# A nanobody against an Armillaria double-psi barrel

The surface this nanobody covers is a strand running into an exposed, aromatic-rich loop, with a helical patch alongside. It belongs to an RlpA-like double-psi beta-barrel domain-containing protein from Armillaria.

Target: MVSLKHYALSVALLSAVMINAFTGPSTFYTPYGFVPGACGVIAESDGVSLSISLYDSSAHCGESIQVQYNGRTITVKVADECTSCAANGIELAADAFQQLDSLNKGIIPVTWNYV

Starting nanobody: EVQLVESGGGLVQAGDSLRLSCTASGRIVDRANIAWFRQAPGKEREFVSVINARYGLRDYADSVRGRFSISADSAKNTVYLQMNSLKPEDTAVYYCAVDLSGRGVYFRREEDVYHWGQGTQVTVSS

The predicted pose of the binder on its target:
């Protein structure tokens, strides 16, 4: 009983890491806080928009993702669909993007996962 | 409701300069994307320039890059388009536009516009 629980816990940790990691470009959006997005909520400074395929017909609205770039990690909440994004692309609110790098970069490569 | 009032259009000669102004109702110039579009006779409306004053972001259409510059005075809730080295091809009605959603890529397409101004005519003679 105890040994099985330890095995299941170990397997779950490995599976979560391998299954949930995504890699792709991130750009940013501005303005926000004015109108509702595809998720039906007004995006805030901690918002993210997902590409059409990642958005998956609102399947992830309201979920949080952790975004990693050059040793920095931020947590943002899915609020909208990005119809202009690349297939694995996301769009961070400008204030969230600025926690990772300068807006002058325009596009940065990120790794992210649902949390 | 958002209102946008353009001014500063007129008739000038090729090589001249002209400065357009777009004054917004309400305090949106330091919060939104503000753009200029133009429409020449018989043509579709096209992107000219955009500014986001909050983040210091600017962009231009290739046809005007280096000749036009966009700026903002947030205290006056006004955006300016300085147009230098004007050409007859710059003849158009110039429209101020605002994007409040941020969903458009770089706010360069007219279908992403939330509100339009009424336009101001710029005519450049040879």
């Amino acid at each position: 009983m105890v040994s099985l629980k330890h095995y299941a816990l170990s397997v779950a940790l490995l599976s979560a890491v391998m299954i949930n990691a995504f890699t792709g470009p991130s750009t940013f959006y501005t303005p926000y806080g004015f109108v509702p997005g595809a998720c039906g909520v007004i995006a805030e400074s901690d918002g993210v928009s997902l590409s059409i395929s990642l958005y998956d017909s609102s399947a992830h609205c309201g979920e949080s993702i952790q975004v990693q770039y050059n040793g920095r990690t931020i947590t943002v909440k899915v609020a909208d669909e990005c119809t202009s994004c690349a297939a694995n692309g996301i769009e961070l609110a400008a204030d969230a993007f600025q926690q990772l790098d300068s807006l002058n970069k325009g596009i940065i490569p990120v790794t992210w996962n649902y949390v | 409701e958002v209102q946008l009032v353009e001014s500063g259009g007129g008739l000038v000669q090729a090589g001249d300069s002209l400065r357009l102004s777009c004054t917004a109702s309400g305090r949106i110039v330091d919060r939104a994307n503000i753009a200029w579009f133009r429409q020449a006779p018989g043509k579709e409306r096209e992107f000219v320039s955009v500014i986001n004053a909050r983040y210091g972001l600017r962009d231009y259409a290739d046809s005007v890059r280096g000749r036009f510059s966009i700026s903002a005075d947030s205290a006056k809730n006004t955006v300016y388009l300085q147009m230098n080295s004007l050409k007859p091809e710059d003849t158009a009605v110039y429209y101020c536009a605002v994007d409040l959603s941020g969903r458009g890529v770089y706010f360069r397409r007219e279908e992403d516009v939330y509100h339009w101004g009424q336009g101001t005519q710029v005519t450049v003679s040879s």

All structures and outcomes here come from comparing computed models, with nothing measured. Numbering runs sequentially along each chain, not by an antibody scheme. Each trial makes swaps in the incumbent, the best binder so far.

## CDR2 and the helical patch

Trial 1 makes Arg54Phe, Tyr55Arg and Leu57Tyr. Arg54 forms a salt bridge with target Asp95. Tyr55 lies against target Thr30, Ala94, Asp95, Gln98 and Leu103, hydrogen-bonding to Tyr32 and Asp95, while Leu57 touches target Phe28 and Leu103. The result is a far looser predicted binder, with no reliable placement. Losing both a charge pair and a well-surrounded ring may be responsible.

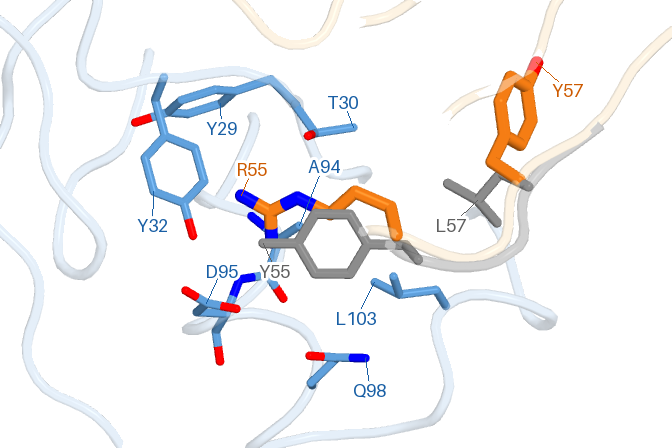
Tyr55Arg and Leu57Tyr overlaid on the earlier pose, with old side chains gray, new ones orange, and target residues including Thr30, Asp95 and Leu103 blue. Dashes in these pictures mark polar contacts in a single prediction; the discussion ignores those that don't recur across predictions.

## Along the aromatic loop

Trial 2 makes Arg31Lys, Leu100Phe and Gly102Leu. Arg31 and Leu100 rest on target Phe34, and Gly102 grazes target residues 29 to 31. These swaps are predicted to be very detrimental, leaving the docking uncertain. Extra bulk in CDR3 could crowd the loop.

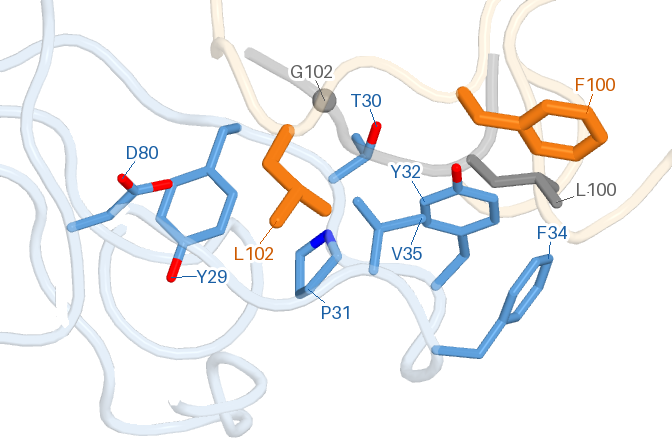
Gly102Leu and Leu100Phe near target Thr30, Pro31 and Phe34.

Trial 3 makes Ala32His in CDR1, where the alanine only brushes target Pro31. With this swap we see tighter predicted binding, and a new incumbent. The histidine hydrogen-bonds to the backbone of target Tyr32 and leans on Phe34, so a ring that is both flat and polar seems to suit this spot. The pose also shifts: binder Arg31 moves from target Phe34 to Tyr32, binder Val2 reaches Phe34, and binder Asn33 and Asn52 lose hydrogen bonds to target Thr30.

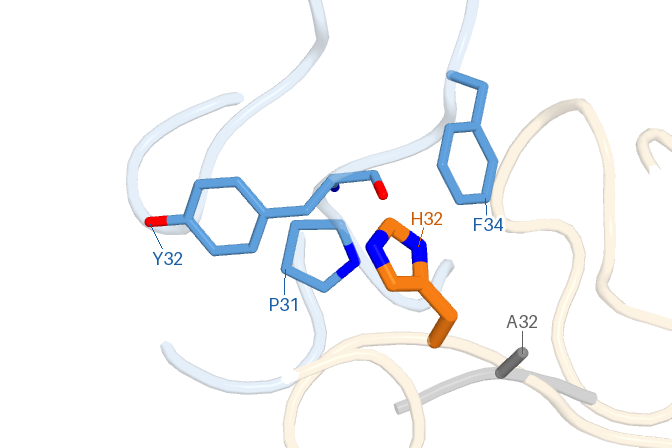
Ala32His beside target Pro31, Tyr32 and Phe34.

Trial 4 makes Tyr55Arg, Ser101Ala and Tyr114Arg. Tyr55 now also covers target Pro31, Ser101 skims target Gly33, and Tyr114 sits against target Phe34. The variant is a much looser predicted binder and finds no convincing pose. Flexible, charged arginines probably replace the two packed rings poorly.

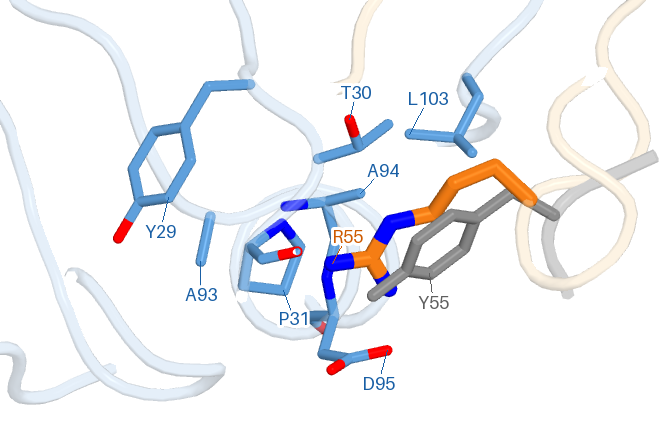
Tyr55Arg overlaid on the earlier pose, near target Pro31, Ala94 and Asp95.

Trial 5 makes Arg31Ile, changing the side chain that lies against target Tyr32. This single swap is predicted to harm binding severely, and the model cannot place the binder with confidence. Short, branched isoleucine may lack the reach and the flat, charged tip that let arginine lie along an aromatic ring.

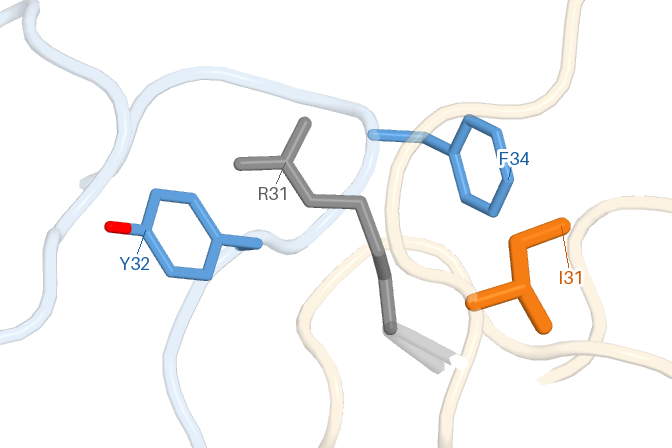
Arg31Ile overlaid on the earlier pose, with target Tyr32 and Phe34.

Trial 6 makes Arg54Ala, Leu100Arg and Ser101Tyr. Arg54 now just grazes target Tyr32, and Ser101 grazes Gly33. Leu100 touches target Val35 and forms a backbone-to-backbone hydrogen bond with Phe34. With these swaps we expect far looser binding. No dependable pose emerges, and the old contacts do not single out a cause.

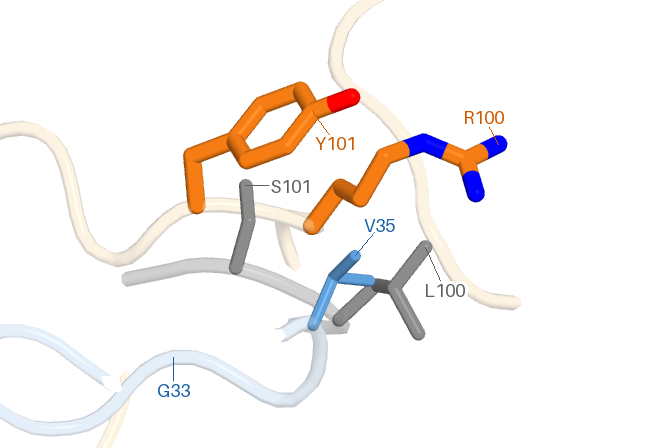
Leu100Arg and Ser101Tyr beside target Gly33 and Val35.

Trial 7 makes Arg31Ser, Asn52Ser, Arg54Leu and Asp99Glu. Arg31 rests on target Tyr32, while the other three lightly touch target Thr30, Tyr32 and Phe34, respectively. The product is a far weaker binder in the model, with an unsettled position. Losing Arg31 may be enough, as trial 5 suggests.

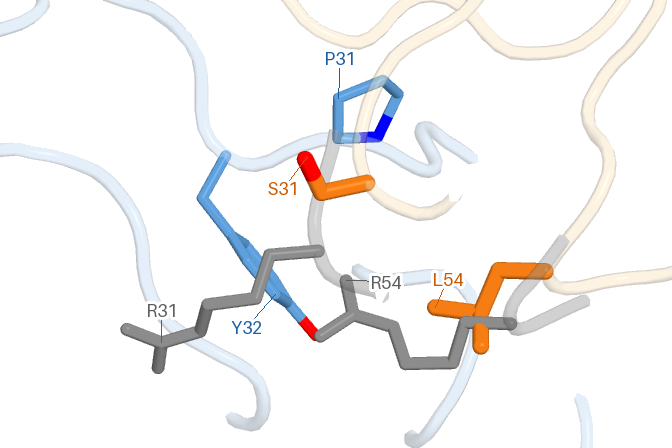
Arg31Ser and Arg54Leu near target Pro31 and Tyr32.

Trial 8 makes Tyr114Leu, replacing a CDR3 ring that meets target Phe34. The swap is predicted to be strongly detrimental, and no clear docking remains. Leucine is hydrophobic too, so the tyrosine's size or flat shape probably matters here.

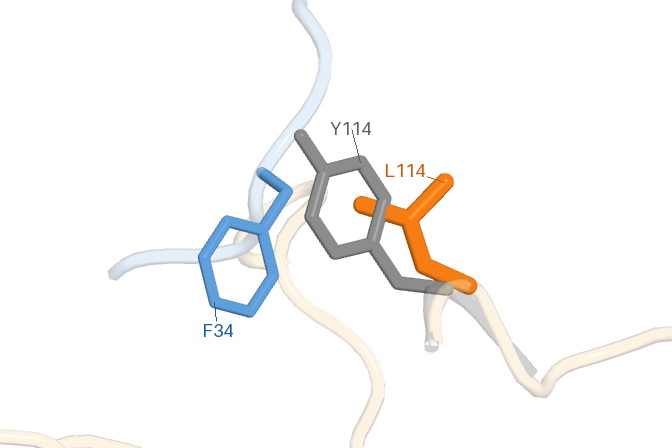
Tyr114Leu overlaid on the earlier pose, beside target Phe34.

Trial 9 makes His32Phe, Arg54Glu, Asp99Ser and Tyr114Trp. His32 bonds to the backbone of target Tyr32, which Arg54 grazes. His32 and Tyr114 press on target Phe34, and Asp99 brushes it. Introducing these gives much looser predicted binding and no trustworthy pose. Phenylalanine cannot make the histidine's hydrogen bond, and glutamate may repel target Asp95, though neither effect is isolated.

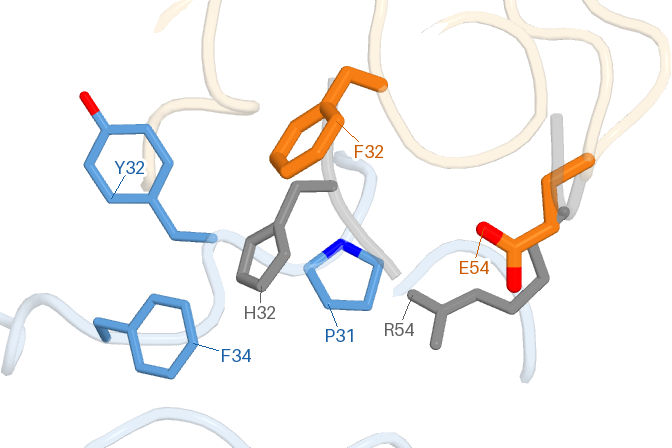
His32Phe and Arg54Glu with target Pro31, Tyr32 and Phe34.

Trial 10 makes Tyr55Arg, Leu100Phe and Tyr114Asn. Tyr55 spans the target's loop and helical patch, Leu100 contacts target Phe34 and Val35, and Tyr114 contacts Phe34. This too is a far looser predicted binder, with no firm placement. Removing the same two tyrosines as in trial 4 is a plausible cause.

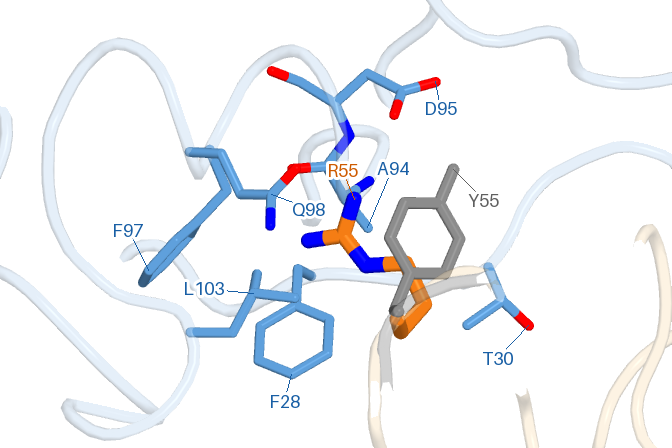
Tyr55Arg overlaid on the earlier pose, among target Thr30, Asp95 and Leu103.

## CDR3 and its neighbors

Trial 11 makes Ser101Tyr, Gly104Tyr and Val105Lys. Ser101 and Gly104 only skim target Gly33 and Thr30, and Val105 has no lasting contact. The set is predicted to benefit binding and becomes the incumbent. Tyr101 settles on target Val35. Tyr104 covers target Phe28 and Thr30, with a backbone hydrogen bond to Thr30, and Lys105 grazes target Thr27 and Ile107. Binder Tyr106 gains target Ser84, while binder Arg31 slips off target Tyr32. Large rings replacing small residues probably bury more surface, though the credit belongs to the group.

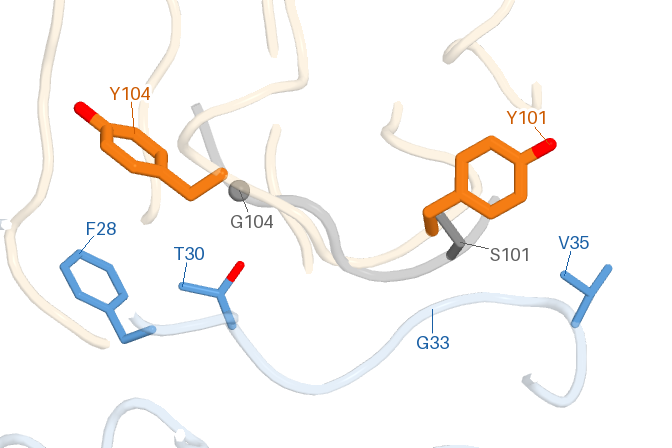
Gly104Tyr and Ser101Tyr with target Phe28, Thr30 and Val35.

Trial 12 makes Ile28Thr, Arg54Lys, Asp99Glu and Leu100Arg. Ile28 rests on target Phe34, Arg54 grazes target Tyr32 and Asp95, Asp99 brushes Phe34, and Leu100 holds Phe34 and Val35. With these we see tighter predicted binding, and all four carry forward. Arg100 keeps the backbone bond and the Val35 contact, while Lys54 and Glu99 remain marginal. Thr28 leaves target Phe34 as binder Arg27 reaches it. Binder His32 stops resting on target Tyr32, and binder Arg103 loses salt bridges to target Asp80 and Glu91. The contacts do not explain the gain.

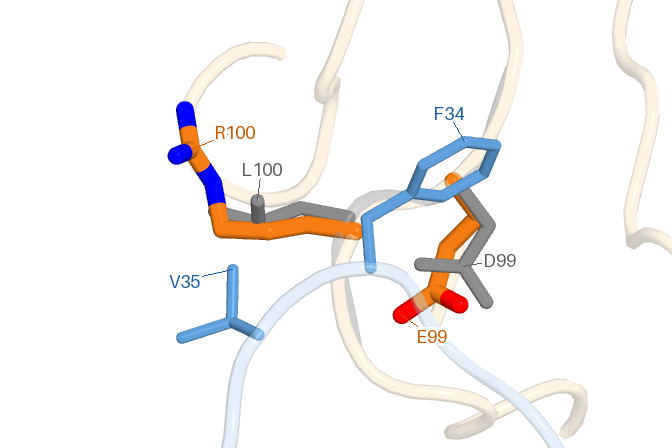
Leu100Arg and Asp99Glu beside target Phe34 and Val35.

Trial 13 makes Thr28Ile, His32Tyr, Lys105Ile and Glu110Pro. His32 leans on target Phe34, Lys105 grazes target Thr27, and the other two make no steady contact. The outcome is a looser predicted binder, so the incumbent stays. Yet Ile28 regains target Phe34, the new tyrosine covers target residues 32 to 34, Ile105 reaches target Phe28, and binder Arg103 recovers its salt bridges. Pro110 stays clear, and binder Arg27 loses Phe34. Added contacts evidently do not guarantee a better prediction.

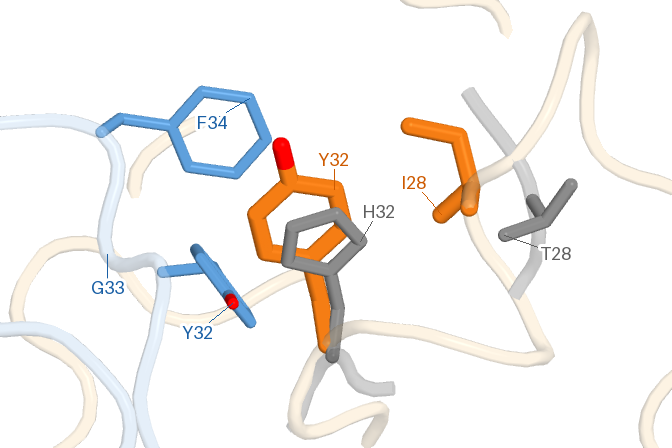
His32Tyr and Thr28Ile near target Tyr32, Gly33 and Phe34.

## The CDR2 and CDR3 contacts

Trial 14 makes Leu57Arg, Val98Ile and Glu99Lys. Leu57 lies against target Phe28 and Leu103, Val98 meets target Phe34, and Glu99 brushes it. These swaps are predicted to be highly detrimental, and the docking becomes unreliable. A charge on the hydrophobic patch under Leu57 is one possible cause.

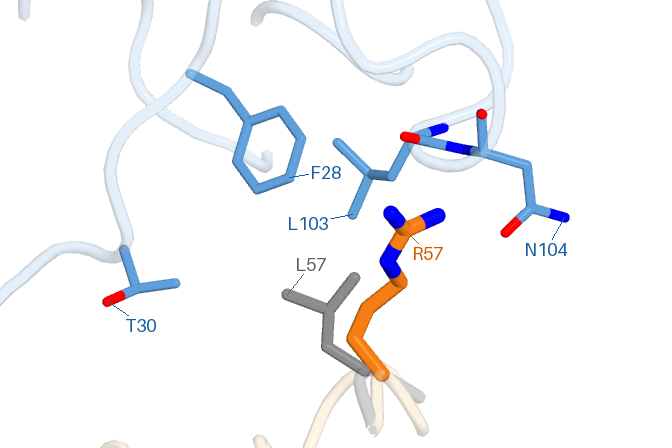
Leu57Arg overlaid on the earlier pose, near target Phe28 and Leu103.

Trial 15 makes Tyr55Ser, Gly102Asn and Tyr106Phe. Tyr55 bridges loop and helices and bonds to target Asp95. Gly102 hydrogen-bonds through its backbone to target Thr30, and Tyr106 touches and bonds to target Ser84. With these we expect far looser binding, and no pose is convincing. Serine gives up the ring, phenylalanine drops a hydroxyl, and asparagine may crowd a close backbone approach.

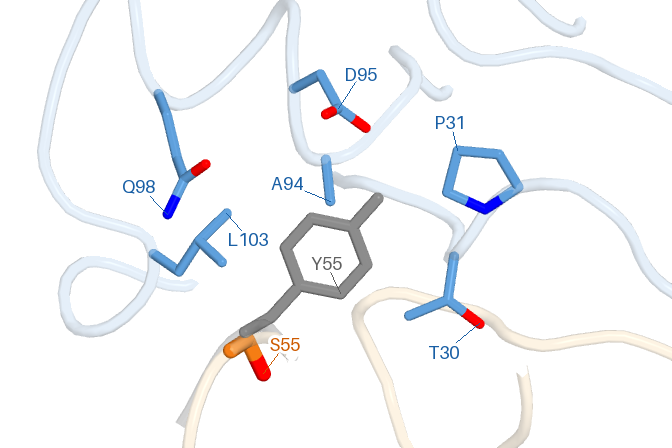
Tyr55Ser overlaid on the earlier pose, with target Pro31, Asp95 and Leu103.

Trial 16 makes Asn52Glu, Val98Ile, Tyr101Arg and Tyr106Leu. Asn52 skims target Thr30, while the others contact target Phe34, Val35 and Ser84, respectively. The variant is a much weaker predicted binder that the model cannot seat securely. Losing two contacting tyrosines may explain it, although Val98Ile is also shared with trial 14.

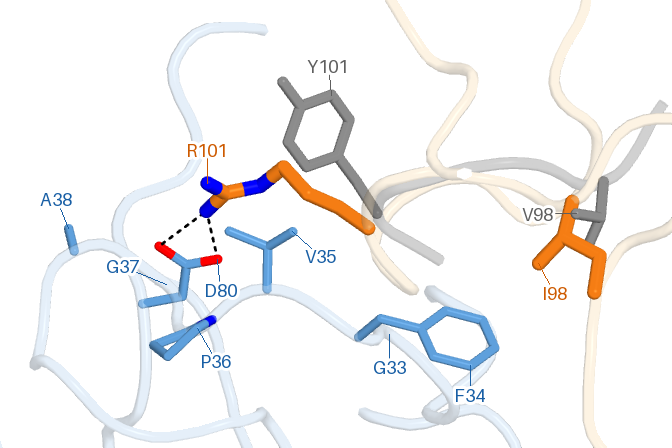
Tyr101Arg and Val98Ile near target Phe34 and Val35.

## The whole interface

The best design comes from trial 12 and carries Ile28Thr, Ala32His, Arg54Lys, Asp99Glu, Leu100Arg, Ser101Tyr, Gly104Tyr and Val105Lys. It is predicted to bind far better than the start, with a moderately confident interface.

Final nanobody: EVQLVESGGGLVQAGDSLRLSCTASGRTVDRHNIAWFRQAPGKEREFVSVINAKYGLRDYADSVRGRFSISADSAKNTVYLQMNSLKPEDTAVYYCAVERYGRYKYFRREEDVYHWGQGTQVTVSS

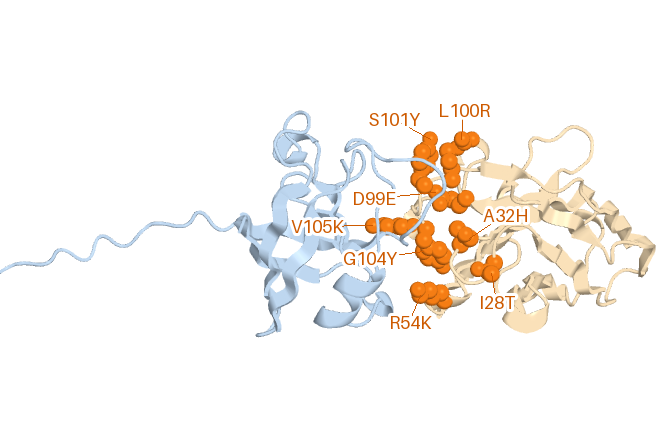
The final complex, with the target pale blue, the binder pale orange and changed side chains as orange spheres.

The predictions favor a binder that surrounds target Phe34, here with Val2, Arg27, His32, Val98 and Tyr114, and holds the loop through the backbones of binder positions 100 and 102. Single swaps give the firmest evidence: histidine over alanine at binder position 32, arginine over isoleucine at 31 against target Tyr32, and tyrosine over leucine at 114.

Grouped swaps suggest, less firmly, keeping binder Tyr55 across the loop and helices, hydrophobic Leu57 on target Phe28 and Leu103, and side-chain-free Gly102 beside target Thr30. They also favor tyrosines at binder positions 101, 104 and 106, and a positive charge at 54, near target Asp95.

The models argue against trading contacting tyrosines for charged or smaller residues, enlarging Gly102, or chasing salt bridges to target Asp80 and Glu91 for their own sake. Context counts too: Ser101Tyr, Leu100Arg and Asp99Glu each appear in a poorly predicted combination as well as in the final design.